Nanobody variants against a Fis family transcriptional regulator

The target is a bacterial Fis family transcriptional regulator: MRKSDKKIENSLRESLTQVCELALEQVEGFAWITHLVNYHKFPQSLRIVCVFNTNAELSEAKANKQDEYLIGLIEQELAKVAIKIGDLTNKVSFDTEEKCSSQAEGKWDRRLQGHK

The starting nanobody, numbered sequentially along its chain, is: QWQLVESGGGLVQAGGSLRLSCTASGFIFSSWIMGWYRQTAGNEREWVAFIDSDGSTNYADSVKGRFTISRDNAKNTVYLQMNSLKPEDTAVYYCAARRDLEGYPFRGSPLWGQGTPVTVSS

Backbone model:
Amino acid sequence: MRKSDKKIENSLRESLTQVCELALEQVEGFAWITHLVNYHKFPQSLRIVCVFNTNAELSEAKANKQDEYLIGLIEQELAKVAIKIGDLTNKVSFDTEEKCSSQAEGKWDRRLQGHK
Amino acid sequence: QWQLVESGGGLVQAGGSLRLSCTASGFIFSSWIMGWYRQTAGNEREWVAFIDSDGSTNYADSVKGRFTISRDNAKNTVYLQMNSLKPEDTAVYYCAARRDLEGYPFRGSPLWGQGTPVTVSS
Repeated sequence: MRKSDKKIENSLRESLTQVCELALEQVEGFAWITHLVNYHKFPQSLRIVCVFNTNAELSEAKANKQDEYLIGLIEQELAKVAIKIGDLTNKVSFDTEEKCSSQAEGKWDRRLQGHK
Repeated sequence: QWQLVESGGGLVQAGGSLRLSCTASGFIFSSWIMGWYRQTAGNEREWVAFIDSDGSTNYADSVKGRFTISRDNAKNTVYLQMNSLKPEDTAVYYCAARRDLEGYPFRGSPLWGQGTPVTVSS
């Protein structure tokens, strides 16, 4: 990993940790967040996955525009660490523990590859 | 939907033993890291022990040699056997579960139980 890639990874960790803390307090059913990146193709390769506990909770969150809220929060926190991503809507995806259980036997390493 | 329920807490004299249990429902227990934390009034929760999906265990120095964590995946249950209890072990004990994403960063709160109080009298 190049020195510049490590700096970007640390910035992503800092900003997305803050997103997670706020989302856990404010978004019903939100469970966790992760990112996927190929640093040779950063920032275009960046993907962010927000995971909810159940399909029903994700559906309710979308009905209340909390998916849009989460995307906006991610944009704000990334900007604080000098990472600006145009059109985050295409780079942020949403999933559930319930879907992972039914479609991937609960194996997130396998399922996260589908979010790349 | 997703629940952790602790049991087995109570009042015990110093030098005694207790066995805590935590039963999980609504998730695939065998693929999760399970653990125990404890909290005294006015303090942050402190880590006590964890057991990962392959059965590997780790303990805080303050309980090493006295406490044993184990899991029964068929019953979706994690246990904490607490021996040689000391008054300083008095706390509310919380069961916790979290994902191990292997190769991807995890950012999320553990799932928490309601807690089971343990009092060790001198």

All structures and effects on binding are computed, not measured, and reflect how a structure prediction model rates the interface.

Problem 1. How does the starting binder fare with P105->S and R107->L in its CDR3 loop?

Solution. Predicted binding is greatly reduced, and no reliable pose emerges. Binder P105 had rested against target R13 and H35, while R107 had hydrogen-bonded to target H35. Serine loosens the backbone and leucine lacks a polar group, so either could be responsible. The start remains the current lead.

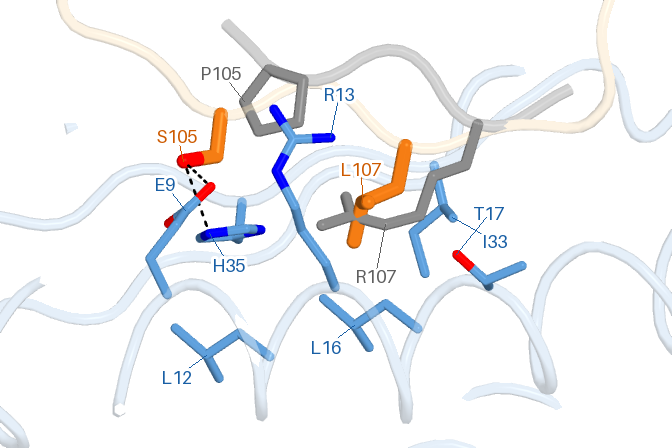
P105->S and R107->L near target R13, L16 and H35, with old side chains gray, new ones orange and target residues blue. Each close-up shows one of several predicted models, with close polar atoms joined by dashes; the text follows the consensus of the predictions, so the two can differ.

Problem 2. What do R107->Y and P110->T do?

Solution. Predicted binding is improved, and both edits enter the current lead. Like arginine, Y107 hydrogen-bonds to target H35 and pairs backbones with I33, but it also packs against R13, T34 and H35. A neutral ring may suit the neighborhood of target R13 better than another positive charge. Position 110 makes no steady contact before or after, though an indirect contribution is possible.

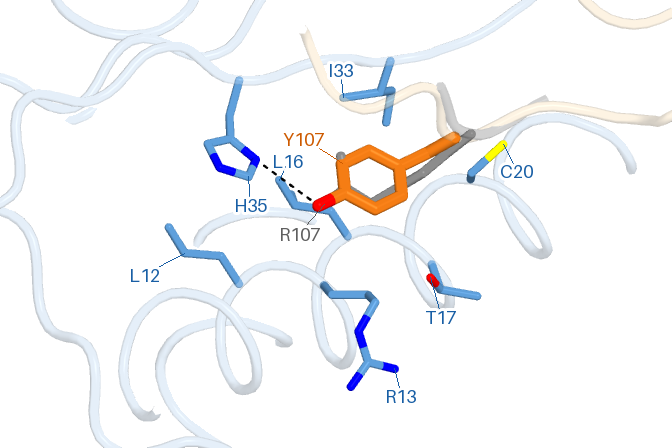
R107->Y among target R13, L16, I33 and H35.

Problem 3. What follows from E102->S with Y107->R?

Solution. The variant is far inferior by the score and cannot be placed confidently. It gives up the tyrosine ring and the glutamate that lay against target D109. The start held a pose with R107, so arginine alone does not explain the collapse. Neither edit is kept.

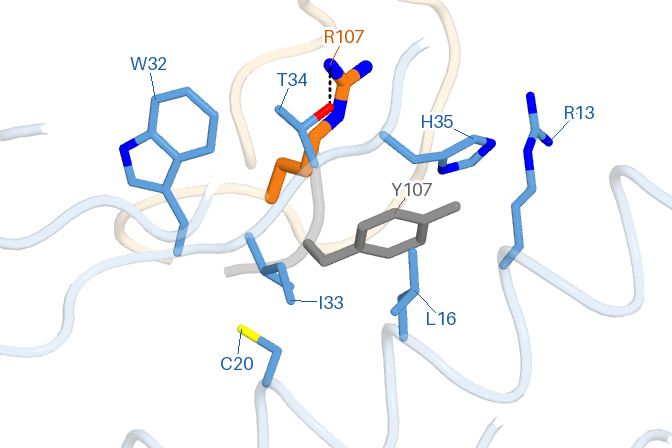
Y107->R beside target R13, I33 and H35.

Problem 4. How do P105->G and Y107->K compare with the current lead?

Solution. Predicted affinity is much lower, with no dependable pose, and both are dropped. Proline and tyrosine had each touched target H35. Glycine probably makes the loop more mobile, while lysine would bring a positive charge toward target R13.

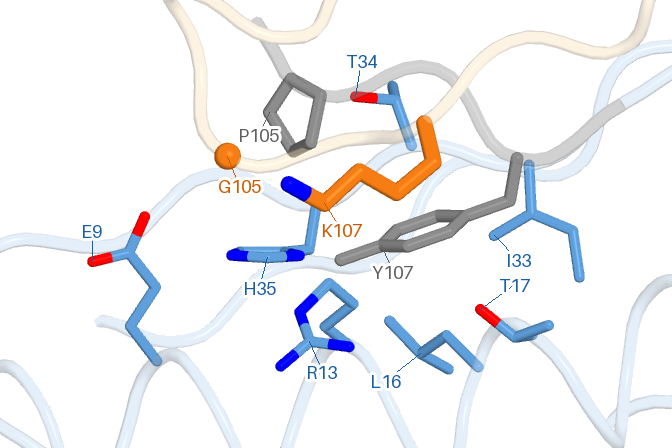
P105->G and Y107->K, laid onto the earlier design's pose, near target R13, T34 and H35.

Problem 5. What happens with F106->L and Y107->L?

Solution. Predicted binding is sharply reduced, so the current lead stands. Binder F106 had leaned on target W32, and Y107 had spanned a target helix and strand. Losing two neighboring rings plausibly removes too much packing surface, but the pose is too uncertain to show new contacts.

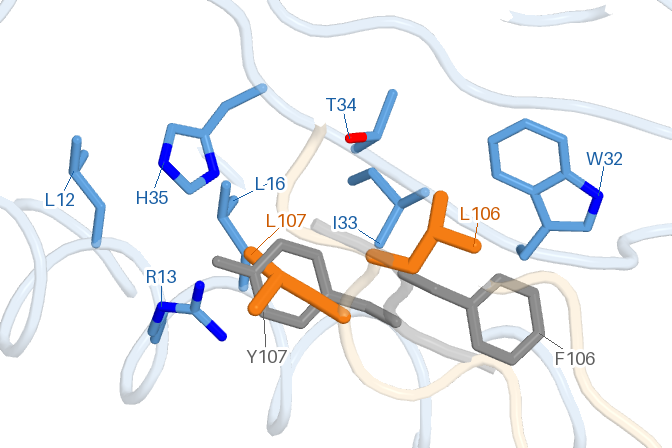
F106->L and Y107->L near target L16, W32 and H35.

Problem 6. What is the effect of F106->Y and S109->Y?

Solution. Predicted binding is essentially unchanged, and neither edit is adopted. Y106 meets target W32 as phenylalanine did, while Y109 packs against target L24, which serine only grazed. The added contact brings the pair no evident net gain.

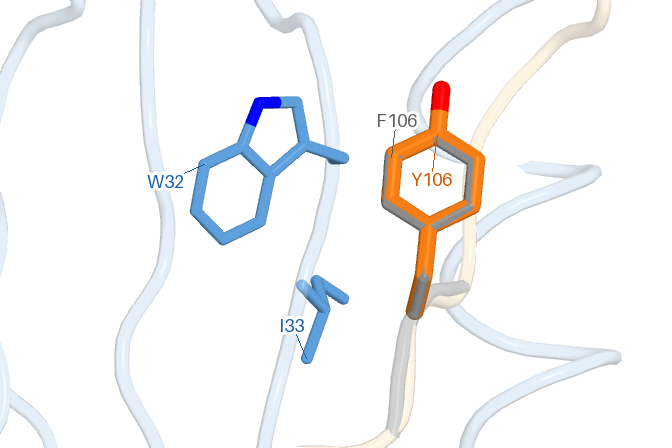
F106->Y beside target W32 and I33.

Problem 7. Where do R99->Y and S109->V leave the design?

Solution. It is inferior by the score and is set aside. Binder R99 had formed a salt bridge with target E97. Tyrosine substitutes a hydrogen bond and touches target W32 and W108, which may not repay the lost charge pairing. Position 109 trades a faint contact with target L24 for one with A31.

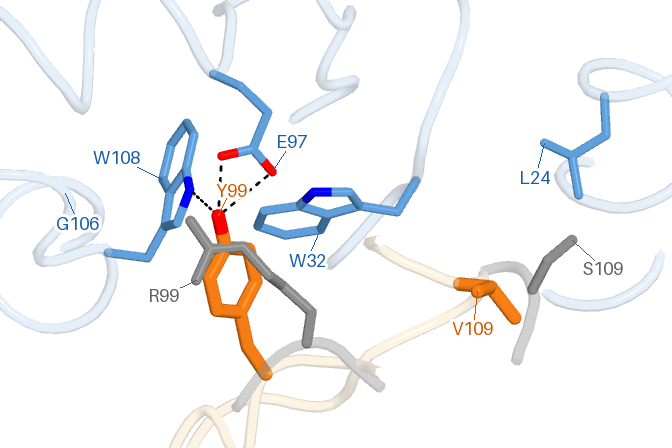
R99->Y and S109->V with target L24, W32, E97 and W108.

Problem 8. What comes of S31->L in CDR1 together with L101->V?

Solution. Predicted affinity is higher, and this becomes the current lead. L31 settles against target G106, which serine scarcely reached, and V101 retains the contacts with target W32 and W108. Longer reach at 31 or a neater fit at 101 could explain the gain.

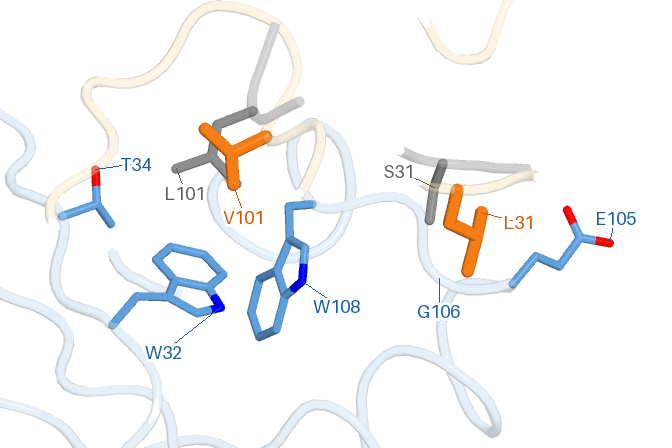
S31->L and L101->V near target W32, G106 and W108.

Problem 9. How does the binder respond to V101->L and F106->V?

Solution. Predicted binding is greatly reduced, and both edits are discarded. L101 still touches target W32 and W108, and V106 still touches W32, although binder E102 leaves target D109. The contacts hardly explain so large a drop, but valine may cover W32 less well than a ring.

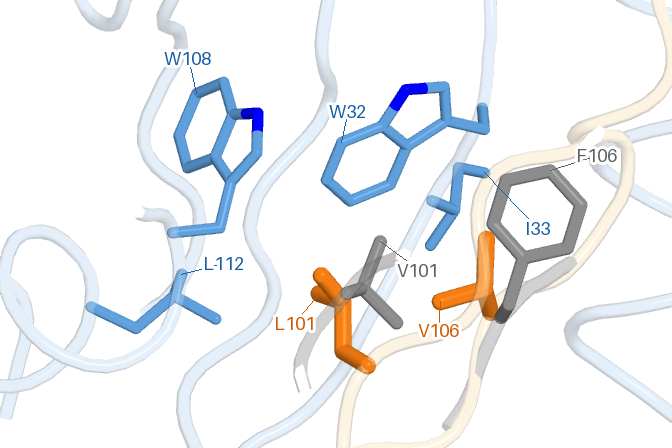
V101->L and F106->V beside target W32 and W108.

Problem 10. What results from R98->G and Y107->L?

Solution. The pair is far inferior by the score, gives no trustworthy pose and is rejected. Leucine cannot reproduce tyrosine's side-chain hydrogen bonding near target H35. Binder R98 had no lasting target contact, but glycine there might unsettle the base of CDR3.

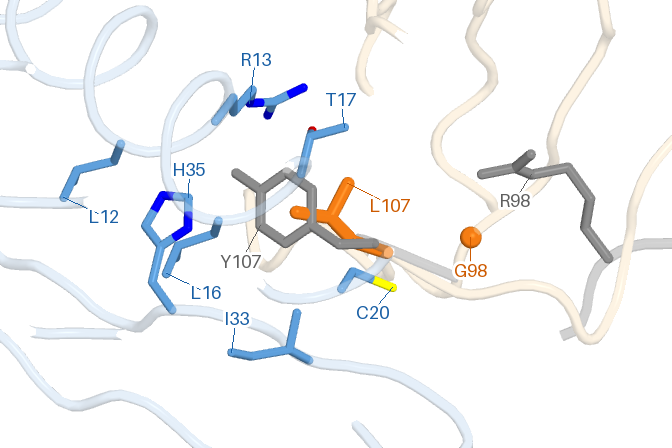
R98->G and Y107->L, with target R13, L16, I33 and H35.

Problem 11. How do D100->Y and G108->F fare?

Solution. Predicted affinity is much lower, and the current lead stays. Position 100 loses its light touch on target W108, while F108 merely brushes target T17 and C20. The binder shifts, and its Y107 loses contact with target C20. Glycine had sat near target C20, A31 and W32, where there may be no room for a ring.

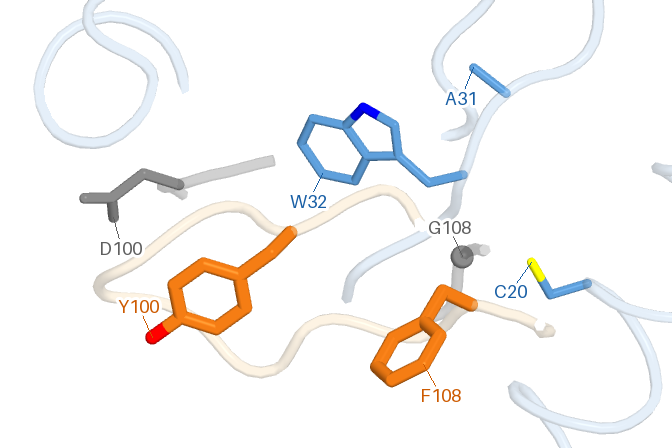
D100->Y and G108->F, with target C20, A31 and W32.

Problem 12. What do Y104->F and F106->V bring?

Solution. Predicted binding is reduced, so neither is retained. F104 still lies against target L36, D109 and L112, but without the hydroxyl it loses the hydrogen bond to Q113. V106 offers target W32 a smaller surface. Either loss could matter.

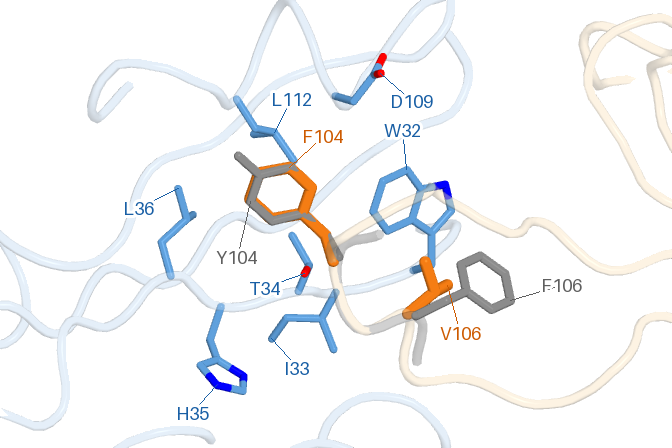
Y104->F and F106->V near target W32, L36, D109 and L112.

Problem 13. What is the outcome of L31->A with P105->Q?

Solution. By the score it is far inferior, and the current lead holds. Alanine no longer reaches target G106, and binder E102 parts from target D109. Q105 preserves the backbone hydrogen bond to target T34 and the contact with H35, so any cost there may come from losing proline's rigidity.

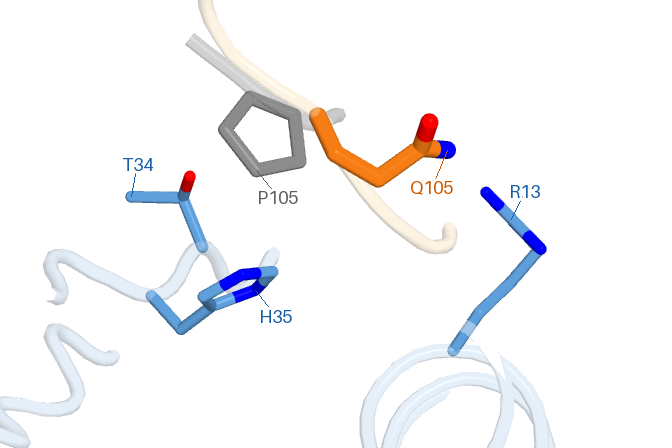
P105->Q beside target R13, T34 and H35.

Problem 14. How does V101->F combined with Y107->L perform?

Solution. Predicted binding is strongly reduced, no convincing pose forms, and both edits are dropped. Phenylalanine may crowd target W32 and W108, where valine fitted. However, Y107->L also appears in earlier steep losses, so this round says little about F101 itself.

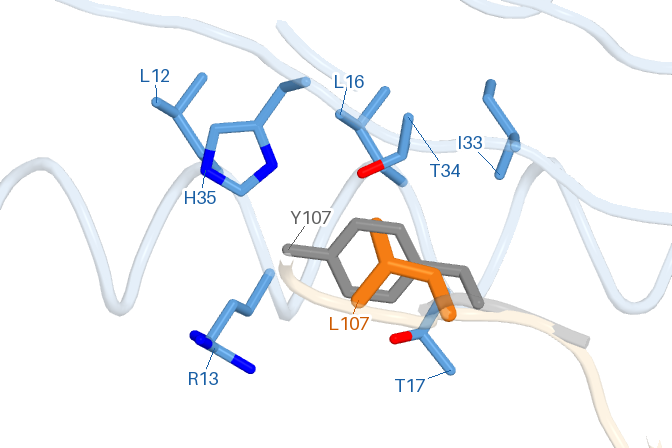
Y107->L among target R13, L16, I33 and H35.

Problem 15. What changes with E102->H and F106->W?

Solution. The variant is superior by the score and becomes the current lead. E102 had touched target K107 and hydrogen-bonded to the backbone of D109, but placed two negative charges close together. Histidine keeps contact with target D109, presumably without that repulsion. W106 presents a broader ring to target W32. Their contributions cannot be separated.

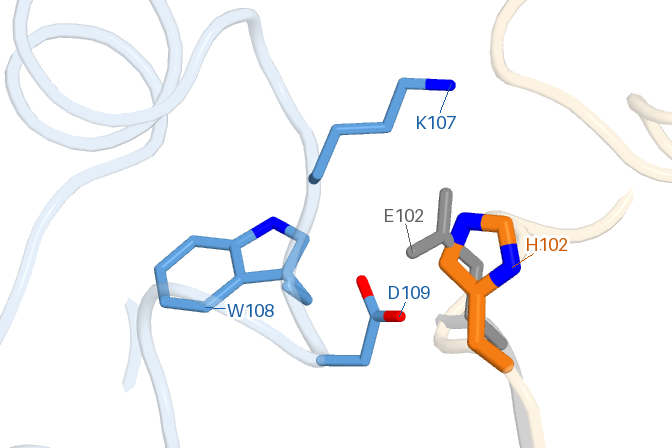
E102->H near target K107, W108 and D109.

Problem 16. What follows from W106->L and Y107->L?

Solution. Predicted affinity is far lower, and neither edit is kept. L106 still meets target W32. L107 retains target R13, L16 and the backbone pairing with I33, but loses the packing along I33 to H35 and the hydrogen bond to H35. The binder shifts, and its L31 and R99 release target G106, suggesting that the rings help position the whole interface.

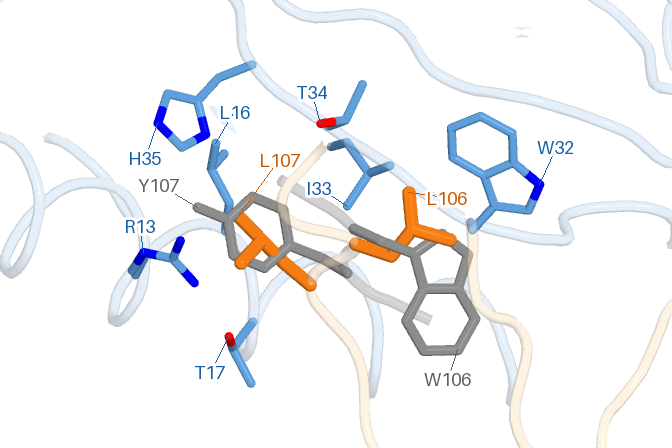
W106->L and Y107->L near target R13, L16, W32 and H35.

Problem 17. How do H102->E and P105->G affect the design?

Solution. Predicted binding is greatly reduced, the pose is unresolved, and the current lead stands. Glutamate would restore the like charge beside target D109. Glycine probably loosens the stretch of binder backbone that bonded to target T34.

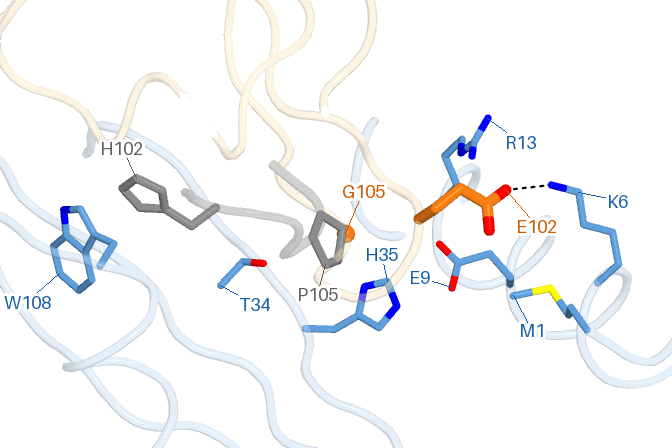
H102->E and P105->G, with target R13, T34, H35 and W108.

The best design overall comes from round 15. It carries S31->L, L101->V, E102->H, F106->W, R107->Y and P110->T, and its predicted binding is greatly improved over the start.

Its sequence is: QWQLVESGGGLVQAGGSLRLSCTASGFIFSLWIMGWYRQTAGNEREWVAFIDSDGSTNYADSVKGRFTISRDNAKNTVYLQMNSLKPEDTAVYYCAARRDVHGYPWYGSTLWGQGTPVTVSS

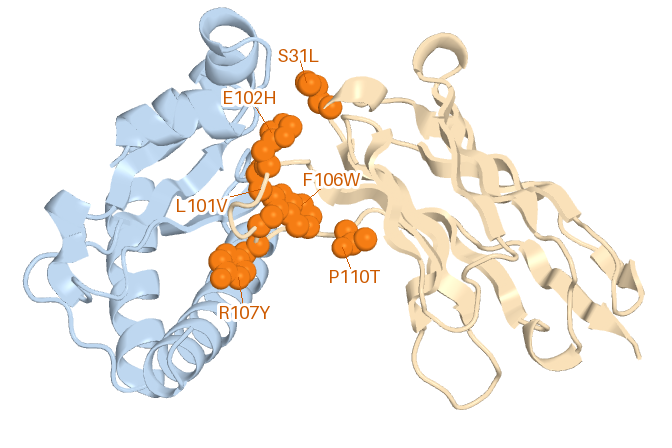
The whole final complex, with the target pale blue, the binder pale orange and side chains that differ from the start as orange spheres.

The predictions favor a binder whose CDR3 lies along the target strand from W32 to L36, with backbone hydrogen bonds from binder 105 to target T34 and from binder 107 to target I33. Because edits come in pairs, individual preferences are inferences. The most consistent are proline at 105, an aromatic ring at 106 against target W32, and tyrosine at 107, reaching target R13 and L16 while hydrogen-bonding to H35.

Around that core, the favored binder has arginine at 99 for target E97, a compact hydrophobic residue at 101 for target W32 and W108, and tyrosine at 104 for target L36, L112 and Q113. It places histidine rather than an acid at 102 beside target D109, and leucine at 31 against target G106. The predictions argue against replacing binder P105, using aliphatic residues at 106, putting leucine or a positive charge at 107, and adding bulky rings at 100 and 108 together.